# Designing a nanobody against MraZ

The target is the transcriptional regulator MraZ from Acidobacteriota: MFRGNHPTRIDDKGRLKVPADFKREIEDKFQNQTFYVTSFNGKEARLYPMEEWERFEAKLAALPSLNPTRQKLLNVSNYYGQVVEMDGQGRVTIPGLLREAAEIKGEVAVMGFLQYLVVRNAEHLKNEIESAPFTAEDEKTLSDLGI

The starting nanobody, numbered sequentially rather than by an antibody scheme: QVQLVESGGGLVQPGGSLRLSCAASGSRVSLTIMGWYRQAPGKQRELVAHIFISGRLEYADSVKGRFTISRDNAKNTVYLQMNSLKPEDTAVYYCNEAKTVVAVLDNLDSSGITSWGQGTQVTVSS

This is the structural model for those sequences.
Amino acid sequence: MFRGNHPTRIDDKGRLKVPADFKREIEDKFQNQTFYVTSFNGKEARLYPMEEWERFEAKLAALPSLNPTRQKLLNVSNYYGQVVEMDGQGRVTIPGLLREAAEIKGEVAVMGFLQYLVVRNAEHLKNEIESAPFTAEDEKTLSDLGI
Amino acid sequence: QVQLVESGGGLVQPGGSLRLSCAASGSRVSLTIMGWYRQAPGKQRELVAHIFISGRLEYADSVKGRFTISRDNAKNTVYLQMNSLKPEDTAVYYCNEAKTVVAVLDNLDSSGITSWGQGTQVTVSS
Repeated sequence: MFRGNHPTRIDDKGRLKVPADFKREIEDKFQNQTFYVTSFNGKEARLYPMEEWERFEAKLAALPSLNPTRQKLLNVSNYYGQVVEMDGQGRVTIPGLLREAAEIKGEVAVMGFLQYLVVRNAEHLKNEIESAPFTAEDEKTLSDLGI
Repeated sequence: QVQLVESGGGLVQPGGSLRLSCAASGSRVSLTIMGWYRQAPGKQRELVAHIFISGRLEYADSVKGRFTISRDNAKNTVYLQMNSLKPEDTAVYYCNEAKTVVAVLDNLDSSGITSWGQGTQVTVSS
């Protein structure tokens, strides 16, 4: 499971170097270094190891084909999504359409979200944390679910 | 345009072995879900094996332990090694490519999301 934050930079060709700790976990757990790079909201990139994405897709396919939430998710995740291989330098390319929508350029945060990695514009992430902090109400909500 | 060309079929005695090959062009076998299906006369086409983009493998119960699917990314080719062949394995074997897990699991997905080869005949008889 991925966790923690690794500030980094994305280059002029839209490539980011996968943090060494995450790269090592991917190499240890998975047969290859192929990712599905996508987004559900156009505000962040999600980098799923391909096996984790395949598992997620299988669950999505089990929903009725006319389910409107299923259709909305397929639309947005296909709109932004691409299969991407990590290159020989440990870099992953973020697709241009997604980079433009999420302003993924310059300074970015690469964060572990358990089954996948999230890449955010560093300034956008800082502003969001400051404007919508984790509250005592949020803590109670999780405690009520056994966290 | 994706093209899939199967080869390696033929006539073999029960207990024998064959290796099928599927040469792909117009796509990269490392970036798609590749599979083998078969169809016996008068029967519906059925799954034999898949190899997923992640490298994860899936087999029909009837062939587990006897058949092995594999992929050679440098040659852009998928293989089906078939051992301990039985008369029940007699069929036309088809190579298949699917872009997504949804296309694989739906089985009834529209054309254009999946691609098929022309097939290669495997006949197992004494």

Every structure and binding effect here is a computed prediction, not a measurement.

## CDR2 and its neighbouring loops

Problem: What do S54L and V102T do to the starting template? Binder Ser54 hydrogen-bonds to the target's Glu54 and rests against its Met50 and Glu51, while binder Val102 grazes the target's Glu57, Ala61 and Arg70.

Solution: The candidate ranks far lower, with no reliable placement. Leucine has no hydroxyl to offer the glutamate, a plausible cause, though V102T may contribute.

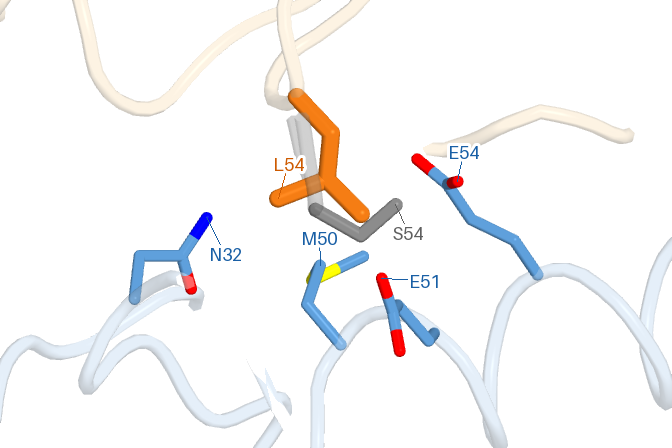
S54L near the target's Met50, Glu51 and Glu54, with the old side chain gray, the new one orange and target residues blue. These views use one predicted model apiece and draw its polar contacts as dashes; only those that persist from model to model count as bonds in the text.

Problem: How about L31V, G55Q, R56F and V102R? Binder Leu31 lies against the target's Val83 and Glu85; the other three make only glancing contact.

Solution: This set is predicted to diminish binding sharply, leaving the pose uncertain. Valine may be too short at 31, and arginine may repel the target's Arg70.

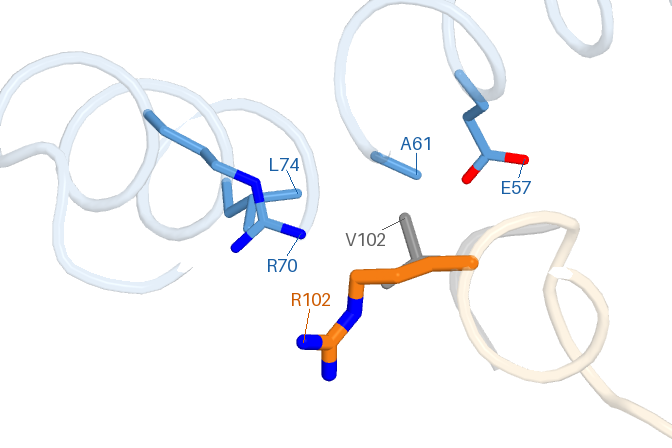
V102R beside the target's Glu57, Ala61, Arg70 and Leu74.

Problem: Can the template take S30R, F52N, I53L and S54G? Ser30 brushes the target's Glu85, and Phe52 and Ser54 meet its Glu54. Binder Ile53 contacts the target's Met50 and Val83, with backbone hydrogen bonds to its Asn32 and Glu54.

Solution: By the model, this candidate is much less likely to bind, and it has no settled position. Losing a ring, reshaping a hydrophobic side chain and removing a hydroxyl probably disrupts CDR2's fit.

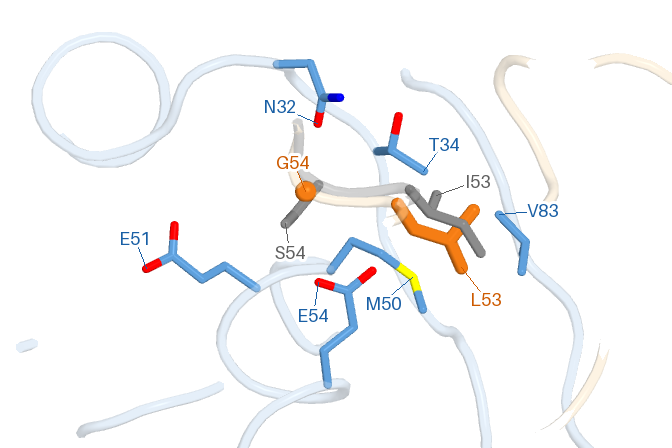
I53L and S54G, overlaid on the earlier pose, near the target's Met50, Glu54 and Val83.

## The target's strands and Gln31 loop

Problem: What follows from L31F and G55L? Binder Leu31 leans on the target's Val83 and Glu85, and Gly55 skims its Gln31 and Asn32.

Solution: The pair is predicted to boost binding and becomes the template. Phe31 keeps the same partners, while Leu55 settles against the target's Gln31 and Asn32, with a backbone hydrogen bond to the former. Binder Asp106 also gains a salt bridge to the target's Arg70. Both larger side chains plausibly bury more surface, but their contributions cannot be separated.

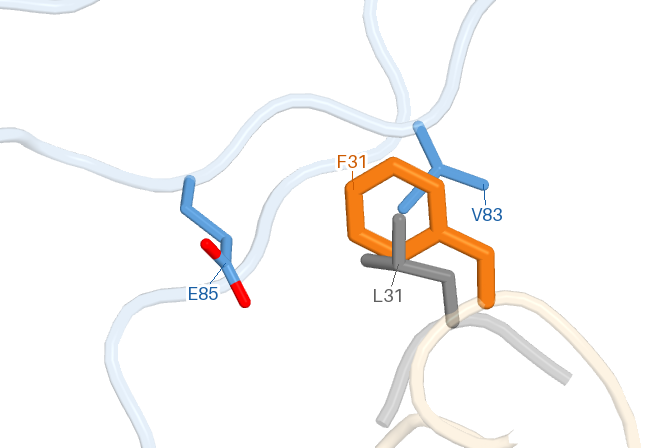
L31F against the target's Val83 and Glu85.

Problem: Where do F52I, I53P, L55I and V102L lead? The first three change CDR2 residues touching the target's Glu54, Met50 and Gln31, respectively; Val102 now contacts its Glu57 and Leu74.

Solution: They rank far below the template, with no dependable pose. Proline lacks a backbone NH and restricts the loop's shape, so it may break the hydrogen bonding at 53.

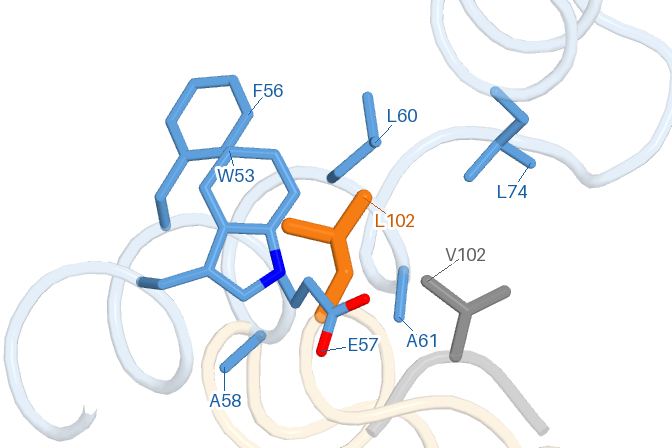
V102L, overlaid on the earlier pose, among target residues including Glu57, Leu60, Ala61 and Leu74.

## CDR3 and the target's helices

Problem: What happens with R56K, T100S, V102L and G112L? Binder Val102 touches the target's Glu57 and Leu74, Arg56 and Thr100 hardly reach the target, and Gly112 has no lasting contact.

Solution: This candidate is more likely to bind, by the model, and takes over as template. Leu102 nestles against the target's Leu60, Ala61 and Leu74, while the other positions remain peripheral. A longer nonpolar side chain filling a hydrophobic patch is the likeliest explanation, which suggests V102L was not the previous candidate's trouble.

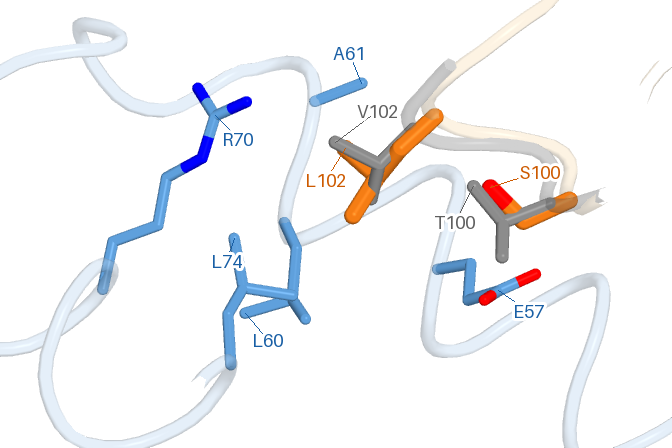
V102L and T100S with the target's Glu57, Leu60, Ala61, Arg70 and Leu74.

## Around the target's Met50 and Val83

Problem: Do F31Q and S54Y suit this surface? Binder Phe31 covers the target's Val83 and Glu85, and Ser54 hydrogen-bonds to its Glu54.

Solution: Predicted binding diminishes greatly, and the model cannot place the nanobody with confidence. Tyrosine has a hydroxyl, but probably holds it too far out to replace serine's; glutamine gives up nonpolar surface.

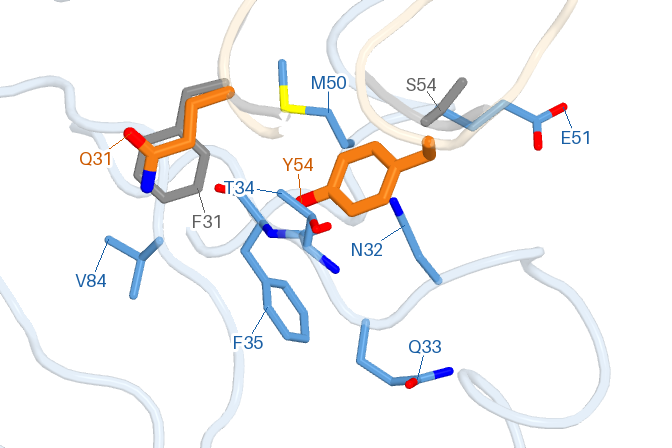
S54Y and F31Q, overlaid on the earlier pose, near the target's Asn32, Thr34, Met50 and Glu51.

Problem: What about F31Y, I53E, K56R and L102T? Binder Phe31 and Ile53 share the target's Val83, Lys56 grazes its Gln31 and Glu54, and Leu102 occupies its Leu60 patch.

Solution: The ranking falls far lower, and no clear pose emerges. Glutamate at 53 would put a negative charge beside hydrophobic residues and the target's Glu54, while threonine likely underfills the patch.

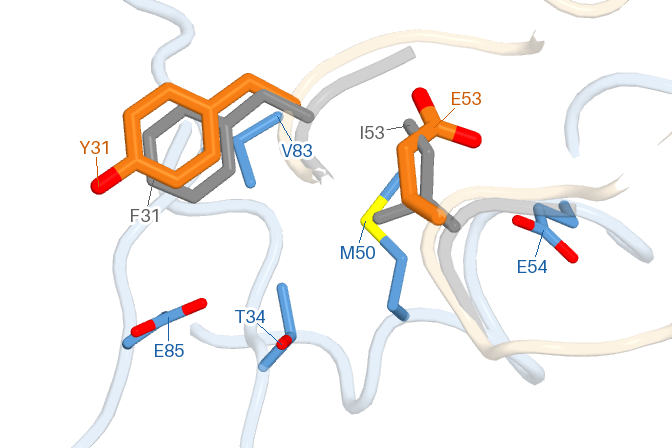
I53E and F31Y near the target's Met50, Glu54, Val83 and Glu85.

Problem: How does the template respond to F31G, I53A, L55F and K56R? Phe31 and Ile53 contact the target's Val83, Leu55 lines its Gln31 loop, and Lys56 sits at the margin.

Solution: It becomes far less likely to bind, by the model, with its docking unresolved. Glycine and alanine presumably strip away most of the contact around the target's Val83.

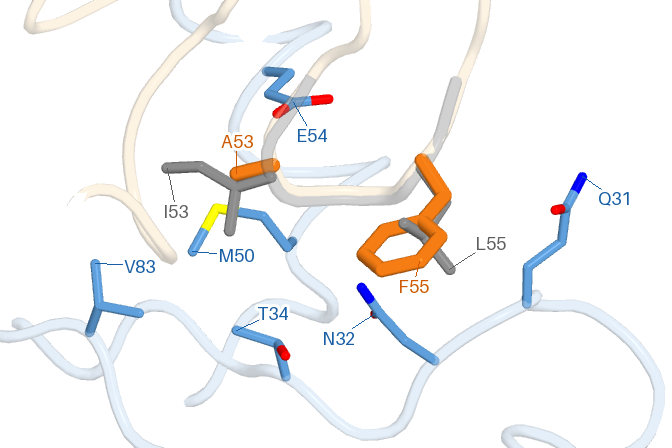
I53A and L55F with the target's Gln31, Asn32, Met50 and Val83.

## The rim near the target's Glu85 and Glu57

Problem: What changes with S30N and S100K? The two binder serines only brush the target's Glu85 and Glu57, respectively.

Solution: This candidate ranks much lower, and the pose shifts. Asn30 hydrogen-bonds to the target's Glu85, but Lys100 ends up grazing its Asn78. Binder Val101 loses contact with the target's Glu54 and Glu57, including a backbone hydrogen bond to the latter. The new bond apparently cannot make up for displacing CDR3.

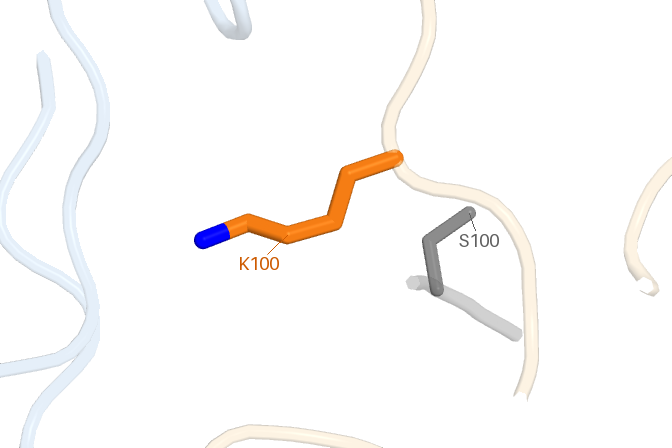
S100K, with the old binder overlaid on the new pose and no target residue near enough to draw.

## Around the target's Glu54

Problem: How do F31M, I53Q, S54N and K56S fare? Binder Phe31 and Ile53 flank the target's Val83, Ser54 bonds to its Glu54, and Lys56 lightly touches that glutamate.

Solution: They are predicted to diminish binding substantially, and the placement is unreliable. Glutamine likely suits the nonpolar contacts poorly, and asparagine, although it can hydrogen-bond, may be too large at 54.

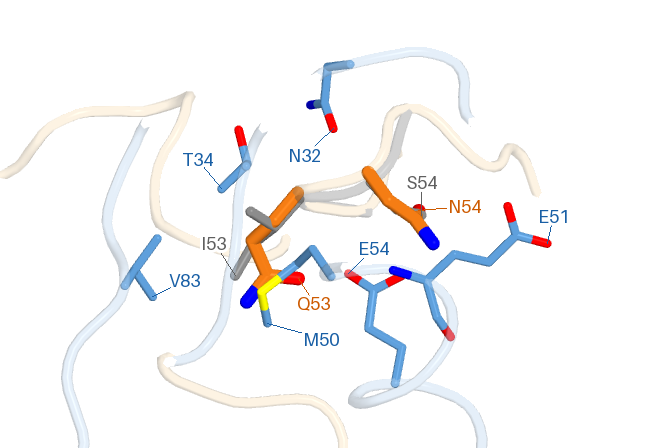
S54N and I53Q, overlaid on the earlier pose, beside the target's Met50, Glu51, Glu54 and Val83.

Problem: And F52D, S54V, V101A and L102I? Binder Phe52, Ser54 and Val101 all meet the target's Glu54. Val101 also touches its Glu57 and Ala58, and Leu102 its Leu60 patch.

Solution: The candidate lands far lower in the ranking, without a trustworthy pose. Aspartate may repel the target's Glu54 just as valine removes a hydrogen bond to it.

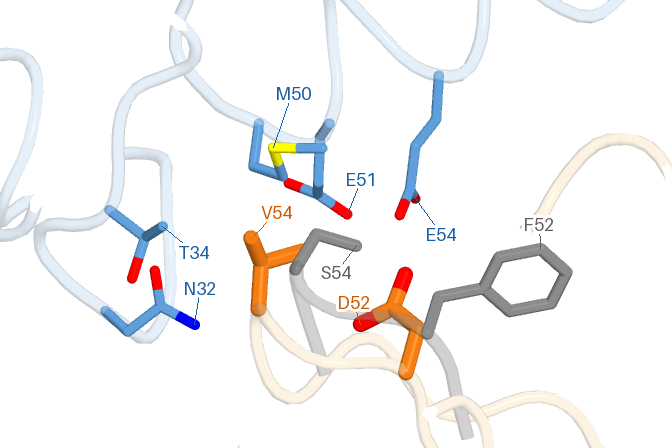
S54V and F52D near the target's Met50, Glu51 and Glu54.

## CDR3 from base to tip

Problem: Is there room for F31N, S100L, V101Y and L102K? Binder Phe31 contacts the target's Val83, while residues 100 to 102 run along the helix carrying its Glu57 and Ala61.

Solution: By the model, binding is much less likely, and the pose is undetermined. Tyrosine may crowd the helix, and lysine brings charge to a hydrophobic patch near the target's Arg70.

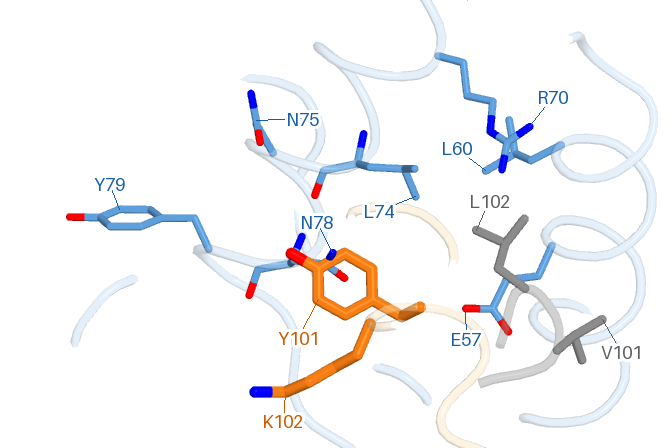
V101Y and L102K, overlaid on the earlier pose, with target residues including Glu57, Leu60, Arg70 and Leu74.

Problem: What comes of F31L, I53F, S100A and D106N? Binder Phe31 and Ile53 touch the target's Val83, Ser100 skims its Glu57, and Asp106 forms a salt bridge with its Arg70.

Solution: A large drop in binding is predicted, with no credible placement. Leu31 was compatible with the starting pose, so an oversized ring at 53 is a stronger suspect; the lost charge might also matter.

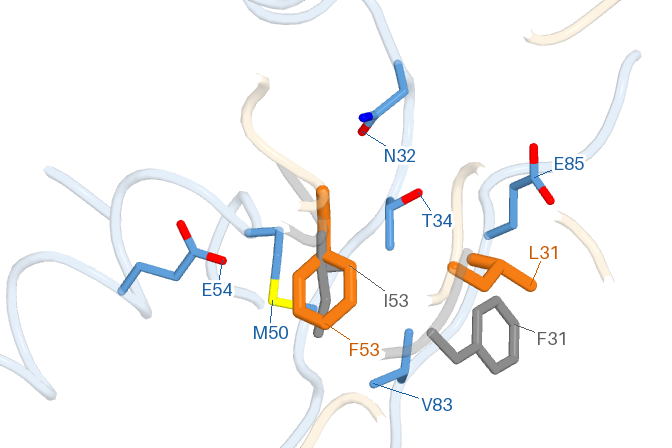
I53F and F31L near the target's Met50, Glu54, Val83 and Glu85.

Problem: What is the effect of F52Y, L105P, D106E and I113R? Binder Phe52 rests on the target's Glu54, Leu105 on its Ala58 and Ala61, and Asp106 pairs with its Arg70. Ile113 has no persistent partner.

Solution: This candidate ranks higher and is the new template. Tyr52 keeps the ring contact, and binder Asn107 now meets the target's Ala61, but Pro105, Glu106 and Arg113 make no stable contact. These contacts do not explain the gain, though the salt bridge appears dispensable here.

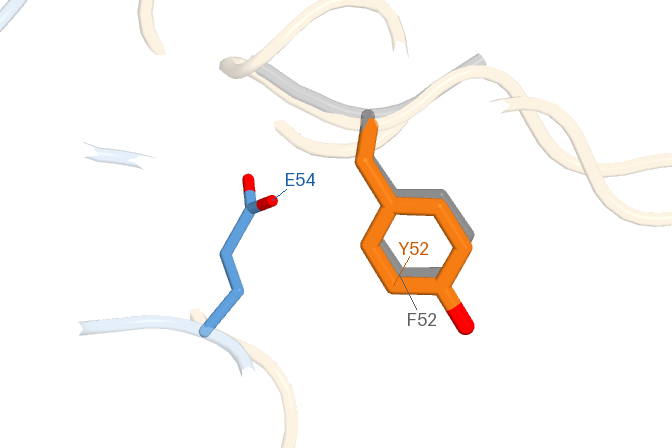
F52Y beside the target's Glu54.

## CDR2 and its surroundings

Problem: How do K56Q and N107P compare? Binder Lys56 just reaches the target's Gln31 and Glu51, and Asn107 lies against its Ala61.

Solution: Together they are predicted to diminish binding. Gln56 gains a hydrogen bond and closer contact with the target's Glu51, but Pro107 loses touch with the target. That loss, or removing a positive charge near an acidic surface, may outweigh the bond.

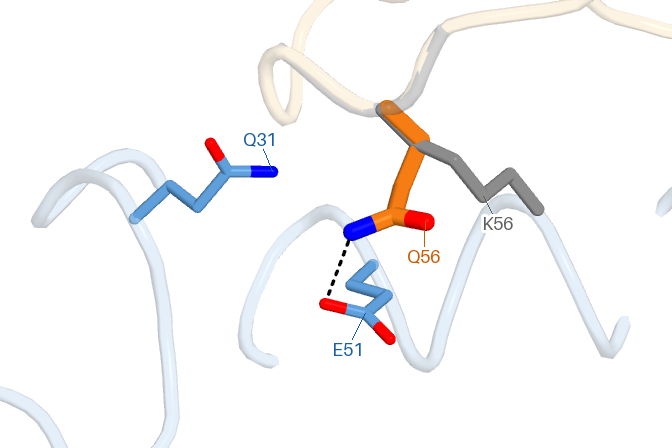
K56Q with the target's Gln31 and Glu51.

Problem: What do S30A, I53V, L55P and S100L bring? Binder Ile53 contacts the target's Met50 and Val83, Leu55 bonds through its backbone to the target's Gln31, and both serines are peripheral.

Solution: The result ranks far lower, and its pose is in doubt. Proline probably disturbs the backbone bonding at 55, while valine shortens the reach of 53.

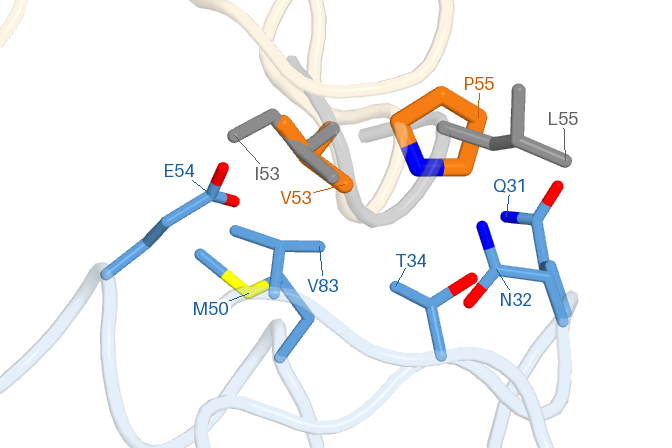
I53V and L55P near the target's Gln31, Asn32, Met50 and Val83.

Problem: Can CDR2 accommodate Y52P and I53R? Binder Tyr52 lies against the target's Glu54, and Ile53 against its Met50 and Val83.

Solution: The model finds this pair far less likely to bind and offers no firm pose. Proline removes the ring and may distort the loop, while arginine likely fits the nonpolar site poorly.

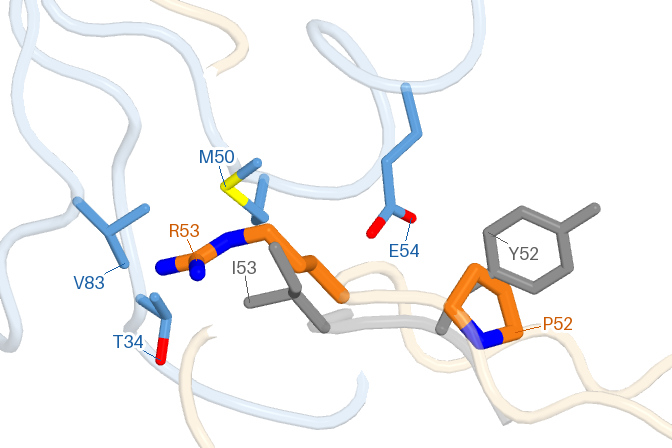
I53R and Y52P, overlaid on the earlier pose, with the target's Thr34, Met50, Glu54 and Val83.

## What MraZ wants from a binder

The best design carries L31F, F52Y, G55L, R56K, T100S, V102L, L105P, D106E, G112L and I113R. It ranks far higher than the start, with a confidently predicted interface.

Its sequence is: QVQLVESGGGLVQPGGSLRLSCAASGSRVSFTIMGWYRQAPGKQRELVAHIYISLKLEYADSVKGRFTISRDNAKNTVYLQMNSLKPEDTAVYYCNEAKSVLAVPENLDSSLRTSWGQGTQVTVSS

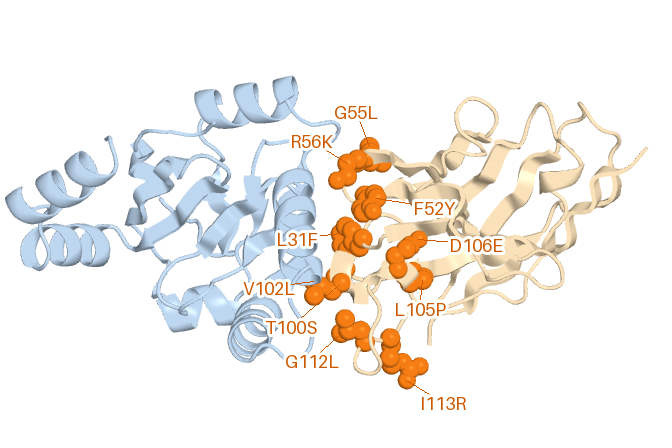
The final complex, with the target pale blue, the binder pale orange and side chains that differ from the start as orange spheres.

The predictions favor a CDR2 with an aromatic ring at 52, isoleucine at 53 and serine at 54, gathered around the target's Met50 and Glu54. Every candidate changing 53 or 54 ranks far lower, although none changes either alone. Leucine at 55 adds contact with the target's Gln31 and Asn32.

In CDR1, they favor phenylalanine at 31 over the target's Val83 and Glu85, with binder Arg28 forming a salt bridge to that glutamate. In CDR3, they favor compact Val101 against the helix, Leu102 on the target's Leu60, Ala61 and Leu74, and Asn107 beside its Ala61.

The modelled results argue against prolines in CDR2, bulk at 54, and charged or polar side chains at 53 and 102. An extra hydrogen bond at the rim seems a poor trade if established contacts are lost.